# A nanobody against the helices and loops of a TetR-type protein

A binder at this site on an HTH TetR-type domain-containing protein faces mixed chemistry. Aliphatic side chains lie among amides on the target's helices, and the adjoining loops carry carboxylates. The nanobody has to cover nonpolar surface while leaving polar groups with a partner or access to water.

Target sequence: MTSAPSRKKQPQRVRRQLLEVAARLSLEQGVAAVTLDAVSQAAGVSKGGLLHHFPNKLALLDALFDDLVARFDSALDEAMAGDDVEKGRFTRAYLGVCFALDAEAEAQGWQMLTIALLAEPHLKERWREWVARRSAQFAATDSSPSCLLARFAADGVWLSDLMRSHDIEAPTRAILLQKLNALSLE

Starting nanobody: EVQLVESGGGLVQAGGSLRLSCAASGFTSDIYIDYWYRQAPGKQRVVVASITDTGSTAYSNSVKGRFTISRDNAKNTVYLQMNSLKPEDTAVYYCARQVYGSRFYSWHWGQGTQVTVSS

In silico complex, binder last:
Amino acid sequence: MTSAPSRKKQPQRVRRQLLEVAARLSLEQGVAAVTLDAVSQAAGVSKGGLLHHFPNKLALLDALFDDLVARFDSALDEAMAGDDVEKGRFTRAYLGVCFALDAEAEAQGWQMLTIALLAEPHLKERWREWVARRSAQFAATDSSPSCLLARFAADGVWLSDLMRSHDIEAPTRAILLQKLNALSLE
Amino acid sequence: EVQLVESGGGLVQAGGSLRLSCAASGFTSDIYIDYWYRQAPGKQRVVVASITDTGSTAYSNSVKGRFTISRDNAKNTVYLQMNSLKPEDTAVYYCARQVYGSRFYSWHWGQGTQVTVSS
Repeated sequence: MTSAPSRKKQPQRVRRQLLEVAARLSLEQGVAAVTLDAVSQAAGVSKGGLLHHFPNKLALLDALFDDLVARFDSALDEAMAGDDVEKGRFTRAYLGVCFALDAEAEAQGWQMLTIALLAEPHLKERWREWVARRSAQFAATDSSPSCLLARFAADGVWLSDLMRSHDIEAPTRAILLQKLNALSLE
Repeated sequence: EVQLVESGGGLVQAGGSLRLSCAASGFTSDIYIDYWYRQAPGKQRVVVASITDTGSTAYSNSVKGRFTISRDNAKNTVYLQMNSLKPEDTAVYYCARQVYGSRFYSWHWGQGTQVTVSS
């Protein structure tokens, strides 16, 4: 006999709210400003309520990482499912997701991930492990130097967008994606 | 629901020309790149030409100078003008659109149209 109690959704909703607030603070003020006190105050949740979900800052940052990586993986899976060409398919998915981010998605996705990776050696290791796993998983189709170059360039565009260092205009962005997609098929 | 429909394939003598069409329907105003791919018997599907949403074109080396990709936005149609056709151009030709704007990351494919170039 199974039950679908509404209480399960309430804790998950509060948890998601806390993660969203932490992500916003990271983007607006940097990861150093993300403290349990700041998050609880910004979310309107008691410190005890926050500690129920995240006993410390590292636990909060791990959860941010988990949420971001899960959303990234979901977007990659969707992009690959629609792509009939097996050669370079993961690389083209990686390119498309990286190039498709808007300001809101960057605040909740790429920017939060970048800030966390730069700030926390533990999360850098988790990202390294994610990269290693995906490289092994798609080695048969996506291990060429051209595919790797394309994925490095996607990371560079991601960093450039975060740093606002290159001011890439829309026509140039389209040409870059066109050229990098071609590398995935070499 | 989105759709890409190719037409214009057929049998042609070497040195001849064909114009392929790809009618797009159901797409919203997203950022995208349109492609022509081809697949020869027993071979992998490969890119032939592409055109960005802003009109920039690219071609594989094997077709550069012989094929021209273009788009008519009023008709929502992408074309591939194929000139100086060779037997090695024999393949099923596929229209594809990569949508990459905002939260939408997807590839869409047509059914393919056969091009046969006889010697």

All structures and binding outcomes here come from computational prediction, with no laboratory measurement. Residues are numbered sequentially along each chain, without an antibody numbering scheme. Every change is in the nanobody, and each variant is compared with its parent, the best design up to that point.

## CDR2 and the end of CDR3

The change p.Ser56Arg, in CDR2, gives a far poorer predicted binder. The parent's serine rests against target Ile175, whereas the variant cannot be placed on the target with confidence. A long, charged side chain may fit badly beside this aliphatic residue.

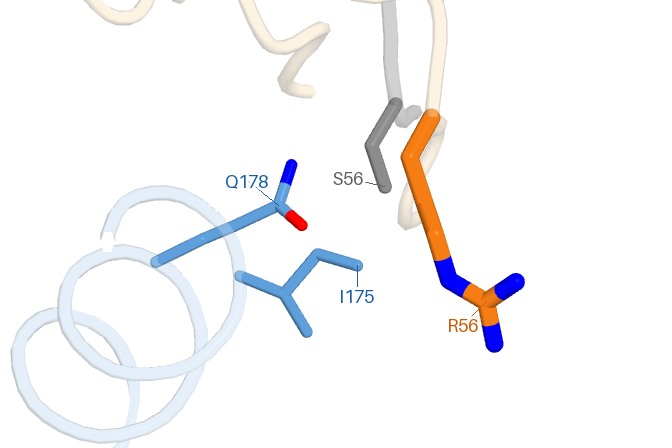
The p.Ser56Arg change, with the old side chain in gray, the new one in orange, and target Ile175 and Gln178 in blue. Dashes in these pictures mark polar contacts in a single prediction; some don't hold up in repeat predictions, and the text doesn't count them.

Combining p.Ser56Leu with p.Ser102Ile in CDR3 also makes a far poorer predicted binder, with no reliable modelled complex. In the parent, Ser102 only grazes target Leu101 and Asp102. The two effects cannot be separated, but since leucine should suit target Ile175 chemically, limited room at position 56 could explain both this result and the arginine's.

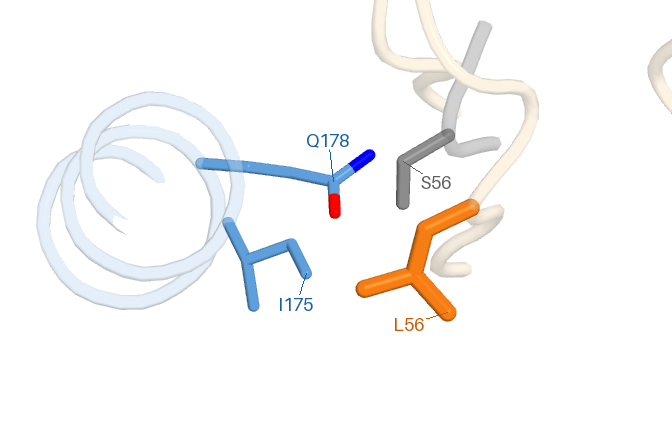
The p.Ser56Leu change beside target Ile175 and Gln178.

With p.Trp107His, in CDR3, the nanobody is a much poorer predicted binder. Tryptophan lies against target Asp83 and Arg92, and with histidine the binding orientation becomes uncertain. The smaller, more polar imidazole probably cannot replace the broad face that an indole offers an arginine.

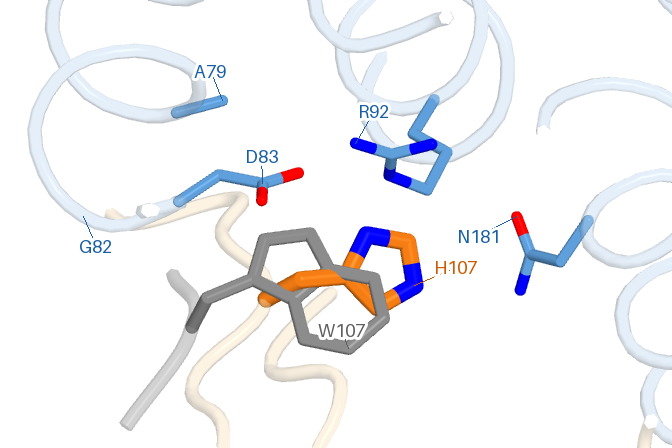
The p.Trp107His change with target Ala79, Gly82, Asp83, Arg92 and Asn181.

The CDR2 variant p.Ala58Leu is a far better predicted binder and becomes the parent. Alanine meets only target Gln178, while leucine also reaches Lys179, and the nanobody's Ser56 gains a hydrogen bond to that glutamine. Leucine plausibly covers the methylene groups of these polar side chains and helps seat CDR2 on their helix.

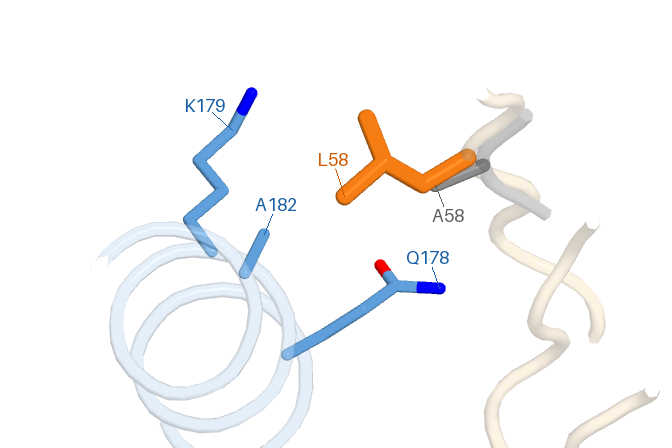
The p.Ala58Leu change with target Gln178, Lys179 and Ala182.

## The rim near target Leu101

In CDR3, p.Gly101Ser leaves predicted binding about the same and is not kept. A faint contact with target Leu101 gives way to one with Ala100. The nanobody's Tyr105 also gains packing against target Ala100, but loses contact with Ala93 and a hydrogen bond to the Arg92 backbone. These shifts may cancel out.

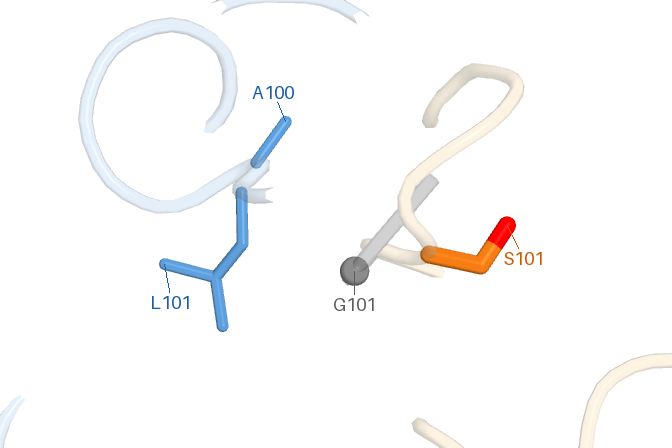
The p.Gly101Ser change near target Ala100 and Leu101.

The CDR1 variant p.Ile31Val is neither a better nor a poorer predicted binder, so the parent stands. Isoleucine only brushes target Leu101, and the shorter valine has no persistent contact. There is apparently little here to lose.

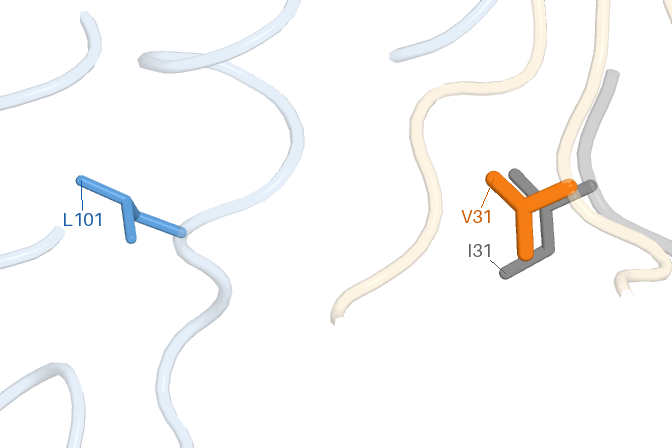
The p.Ile31Val change near target Leu101.

## CDR2 and CDR3 across the helical face

Together, p.Ser50His in CDR2 and p.Arg103Lys in CDR3 produce a far poorer predicted binder. The parent's Ser50 hydrogen-bonds to target Gln178, while Arg103 lightly touches target Ala100 and Asp102. The variant has no dependable modelled arrangement. Disrupting the serine's bonds is a plausible cause, although this pair alone cannot establish it.

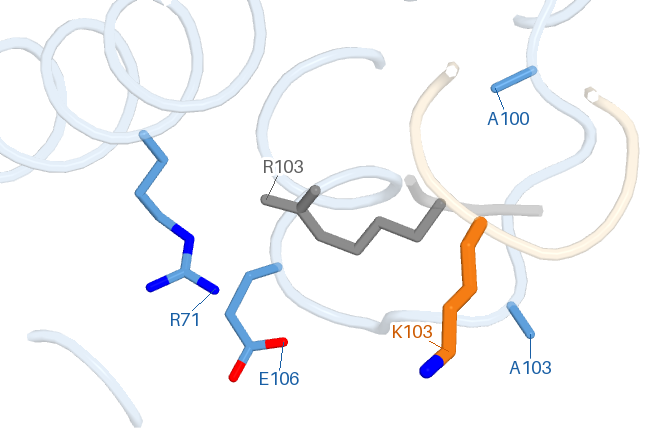
The p.Arg103Lys change with target Arg71, Ala100, Ala103 and Glu106.

Pairing p.Thr54Trp in CDR2 with p.Ser106Arg in CDR3 yields a better predicted binder, and both changes are carried forward. Threonine contacts target Pro171, whereas tryptophan spreads over Ala170 and Ala174 as well. Position 106, previously without a steady partner, forms a salt bridge with target Glu78. The nanobody's Tyr105 again exchanges target Arg92 and Ala93 for Ala100. The gain could come from nonpolar coverage, charge pairing or both.

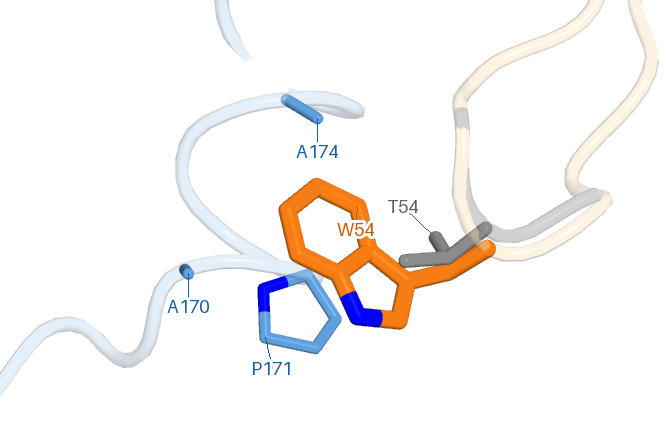
The p.Thr54Trp change with target Ala170, Pro171 and Ala174.

On its own, p.Ser50His makes a far poorer predicted binder. Serine's hydrogen bonding to target Gln178 is replaced by a complex too uncertain to interpret. This change is therefore enough for a large loss without the lysine at 103, probably because a ring cannot fit where the small hydroxyl bonds.

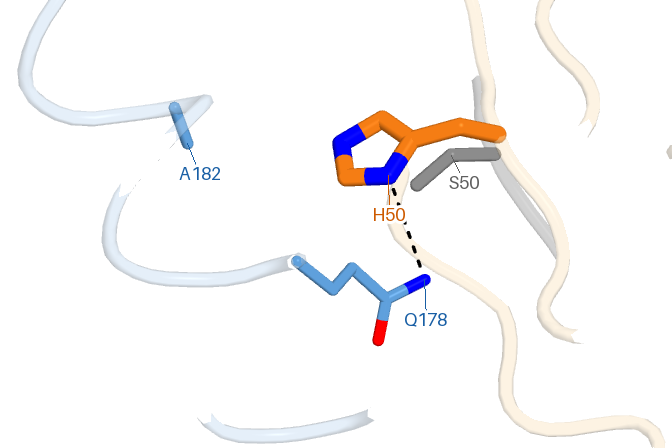
The p.Ser50His change beside target Gln178 and Ala182.

The variant p.Trp107Tyr is a poorer predicted binder than its parent. Tyrosine preserves the packing against target Arg92 but loses Asp83. Taken with the histidine result, this suggests that the position needs the full breadth of an indole, beyond aromatic character alone.

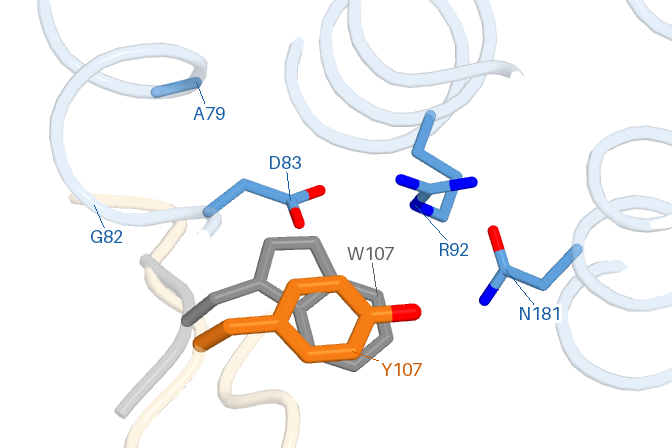
The p.Trp107Tyr change with target Ala79, Gly82, Asp83, Arg92 and Asn181.

In CDR3, p.Tyr100Lys gives a better predicted binder, which becomes the parent. Tyrosine lies against target Ala174 and Leu177. Lysine instead contacts target Ala100 and forms a salt bridge with Asp102. Its flexible chain can supply some nonpolar packing while bringing a positive charge to the acidic loop residue, which seems to outweigh the lost ring contacts.

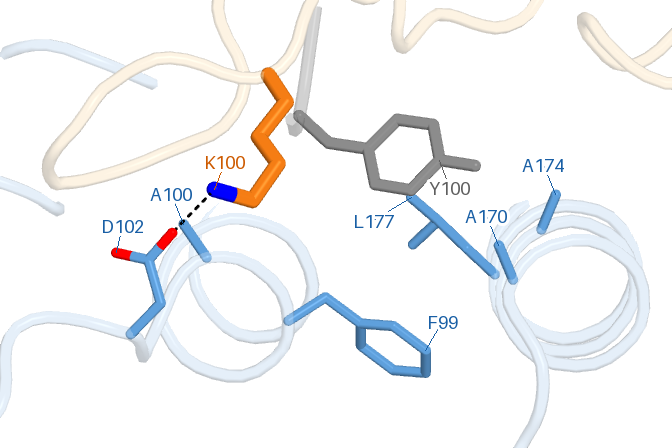
The p.Tyr100Lys change with target Phe99, Ala100, Asp102, Ala170, Ala174 and Leu177.

## Along the target's C-terminal helix

The CDR2 change p.Ile51Thr has little effect on predicted binding and is not retained. Either residue only skims target Gln178. Elsewhere, Trp54 gains packing against target Ala174 and Ser56 a hydrogen bond to target Gln178, without evident benefit.

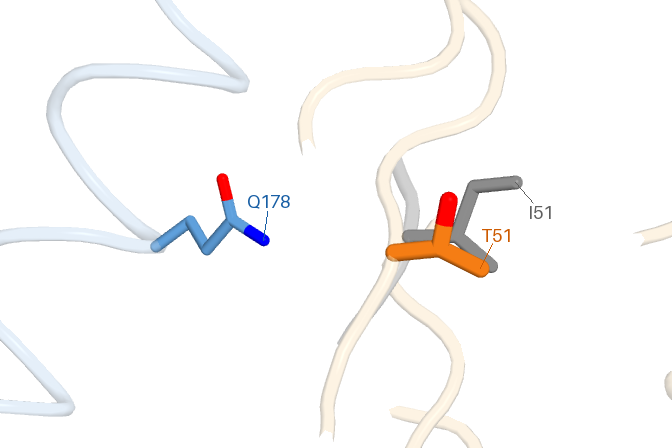
The p.Ile51Thr change near target Gln178.

At the same position, p.Ile51Val gives a comparable predicted binder, leaving the parent in place. Contact with target Gln178 stays marginal, and Lys100 adds a hydrogen bond to the backbone of target Ala100. Position 51 seems to accept polar or nonpolar branched residues because it contributes little directly.

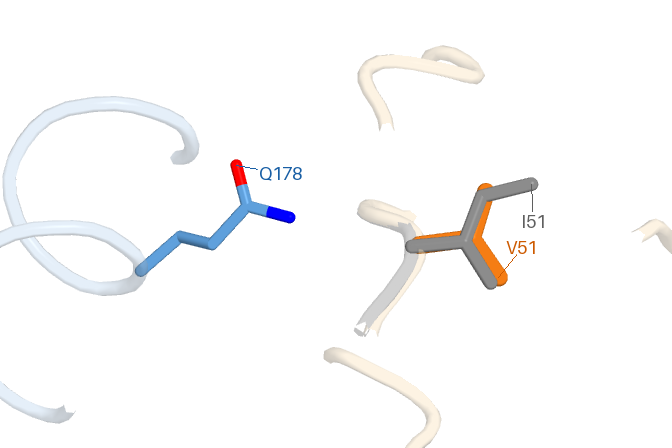
The p.Ile51Val change near target Gln178.

The reversion p.Trp54Thr is about as good a predicted binder as the parent, which keeps its tryptophan. Threonine retains target Pro171 and loses Ala170, while Ser56 gains a hydrogen bond to target Gln178. The indole is thus dispensable here. That points to Arg106 as the source of the earlier paired gain, though position 100 has changed in between.

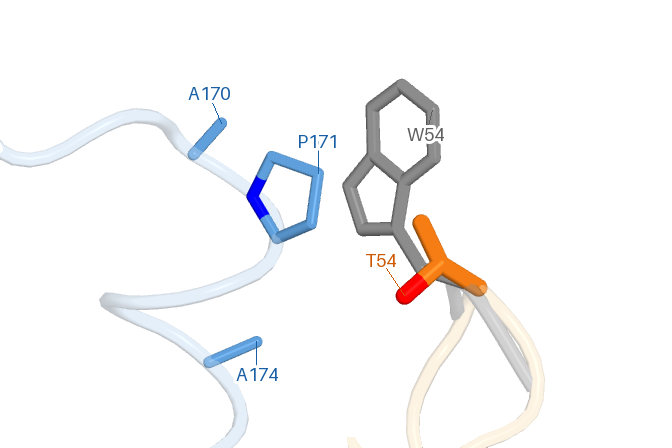
The p.Trp54Thr change with target Ala170, Pro171 and Ala174.

With p.Leu58Tyr, predicted binding is essentially level, and leucine stays. Both residues lie against target Gln178, and tyrosine extends to Ala182. The position appears to reward more bulk than alanine, whether aliphatic or aromatic.

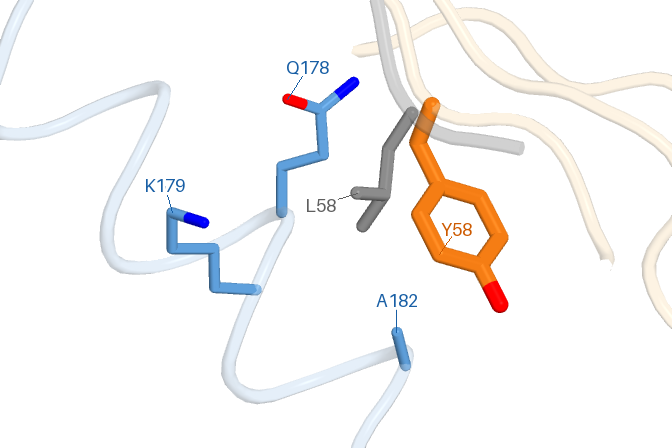
The p.Leu58Tyr change with target Gln178, Lys179 and Ala182.

The CDR3 variant p.Gln98Ile roughly matches the parent as a predicted binder and is not adopted. Glutamine hydrogen-bonds to target Asn181, which isoleucine scarcely reaches. The bond may be worth little more than the bonds both amides could make with water.

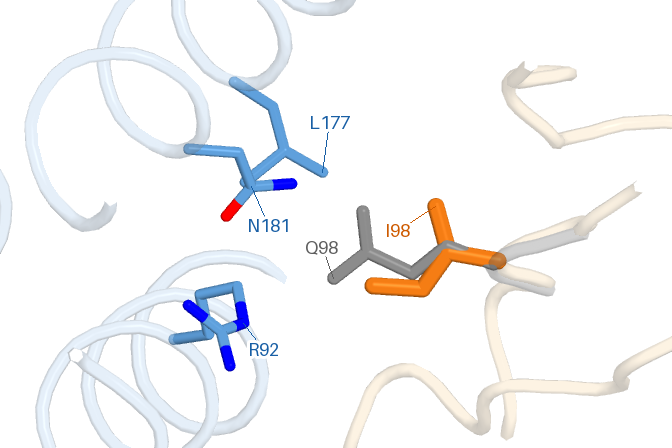
The p.Gln98Ile change with target Arg92, Leu177 and Asn181.

## The whole interface

The best design carries p.Thr54Trp, p.Ala58Leu, p.Tyr100Lys and p.Ser106Arg. It is a far better predicted binder than the starting nanobody, and its interface is modelled with confidence.

Final nanobody: EVQLVESGGGLVQAGGSLRLSCAASGFTSDIYIDYWYRQAPGKQRVVVASITDWGSTLYSNSVKGRFTISRDNAKNTVYLQMNSLKPEDTAVYYCARQVKGSRFYRWHWGQGTQVTVSS

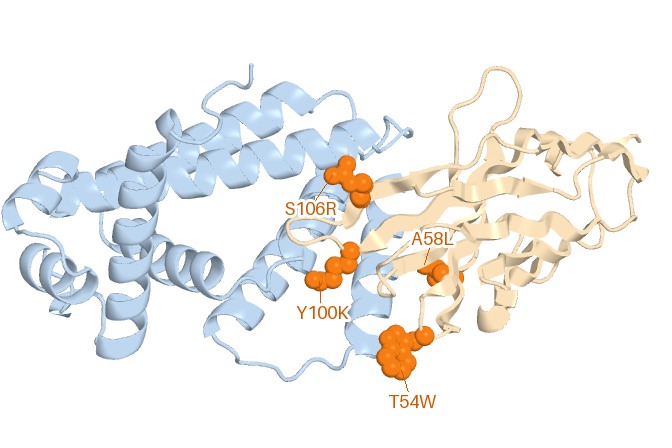
The final complex, with the target in pale blue, the nanobody in pale orange and the side chains that differ from the start as orange spheres.

Around target Gln178, the predictions favor a small hydrogen-bonding serine at nanobody position 50, a small residue at 56, and a larger packing residue such as leucine or tyrosine at 58. In CDR3 they favor Trp107 against target Asp83 and Arg92, and Lys100 opposite target Asp102. Positive charge near target Glu78 may also help, although in the final model that salt bridge belongs to Arg103 rather than Arg106. The framework's Tyr37, Arg45, Val47 and Trp109 together cover target Asp84, Val85 and Leu185, but no variant tests them.

Nanobody positions 31, 51, 54, 98 and 101 tolerate the substitutions tried. The predictions argue against histidine at 50, arginine and possibly other bulky residues at 56, and a smaller ring at 107.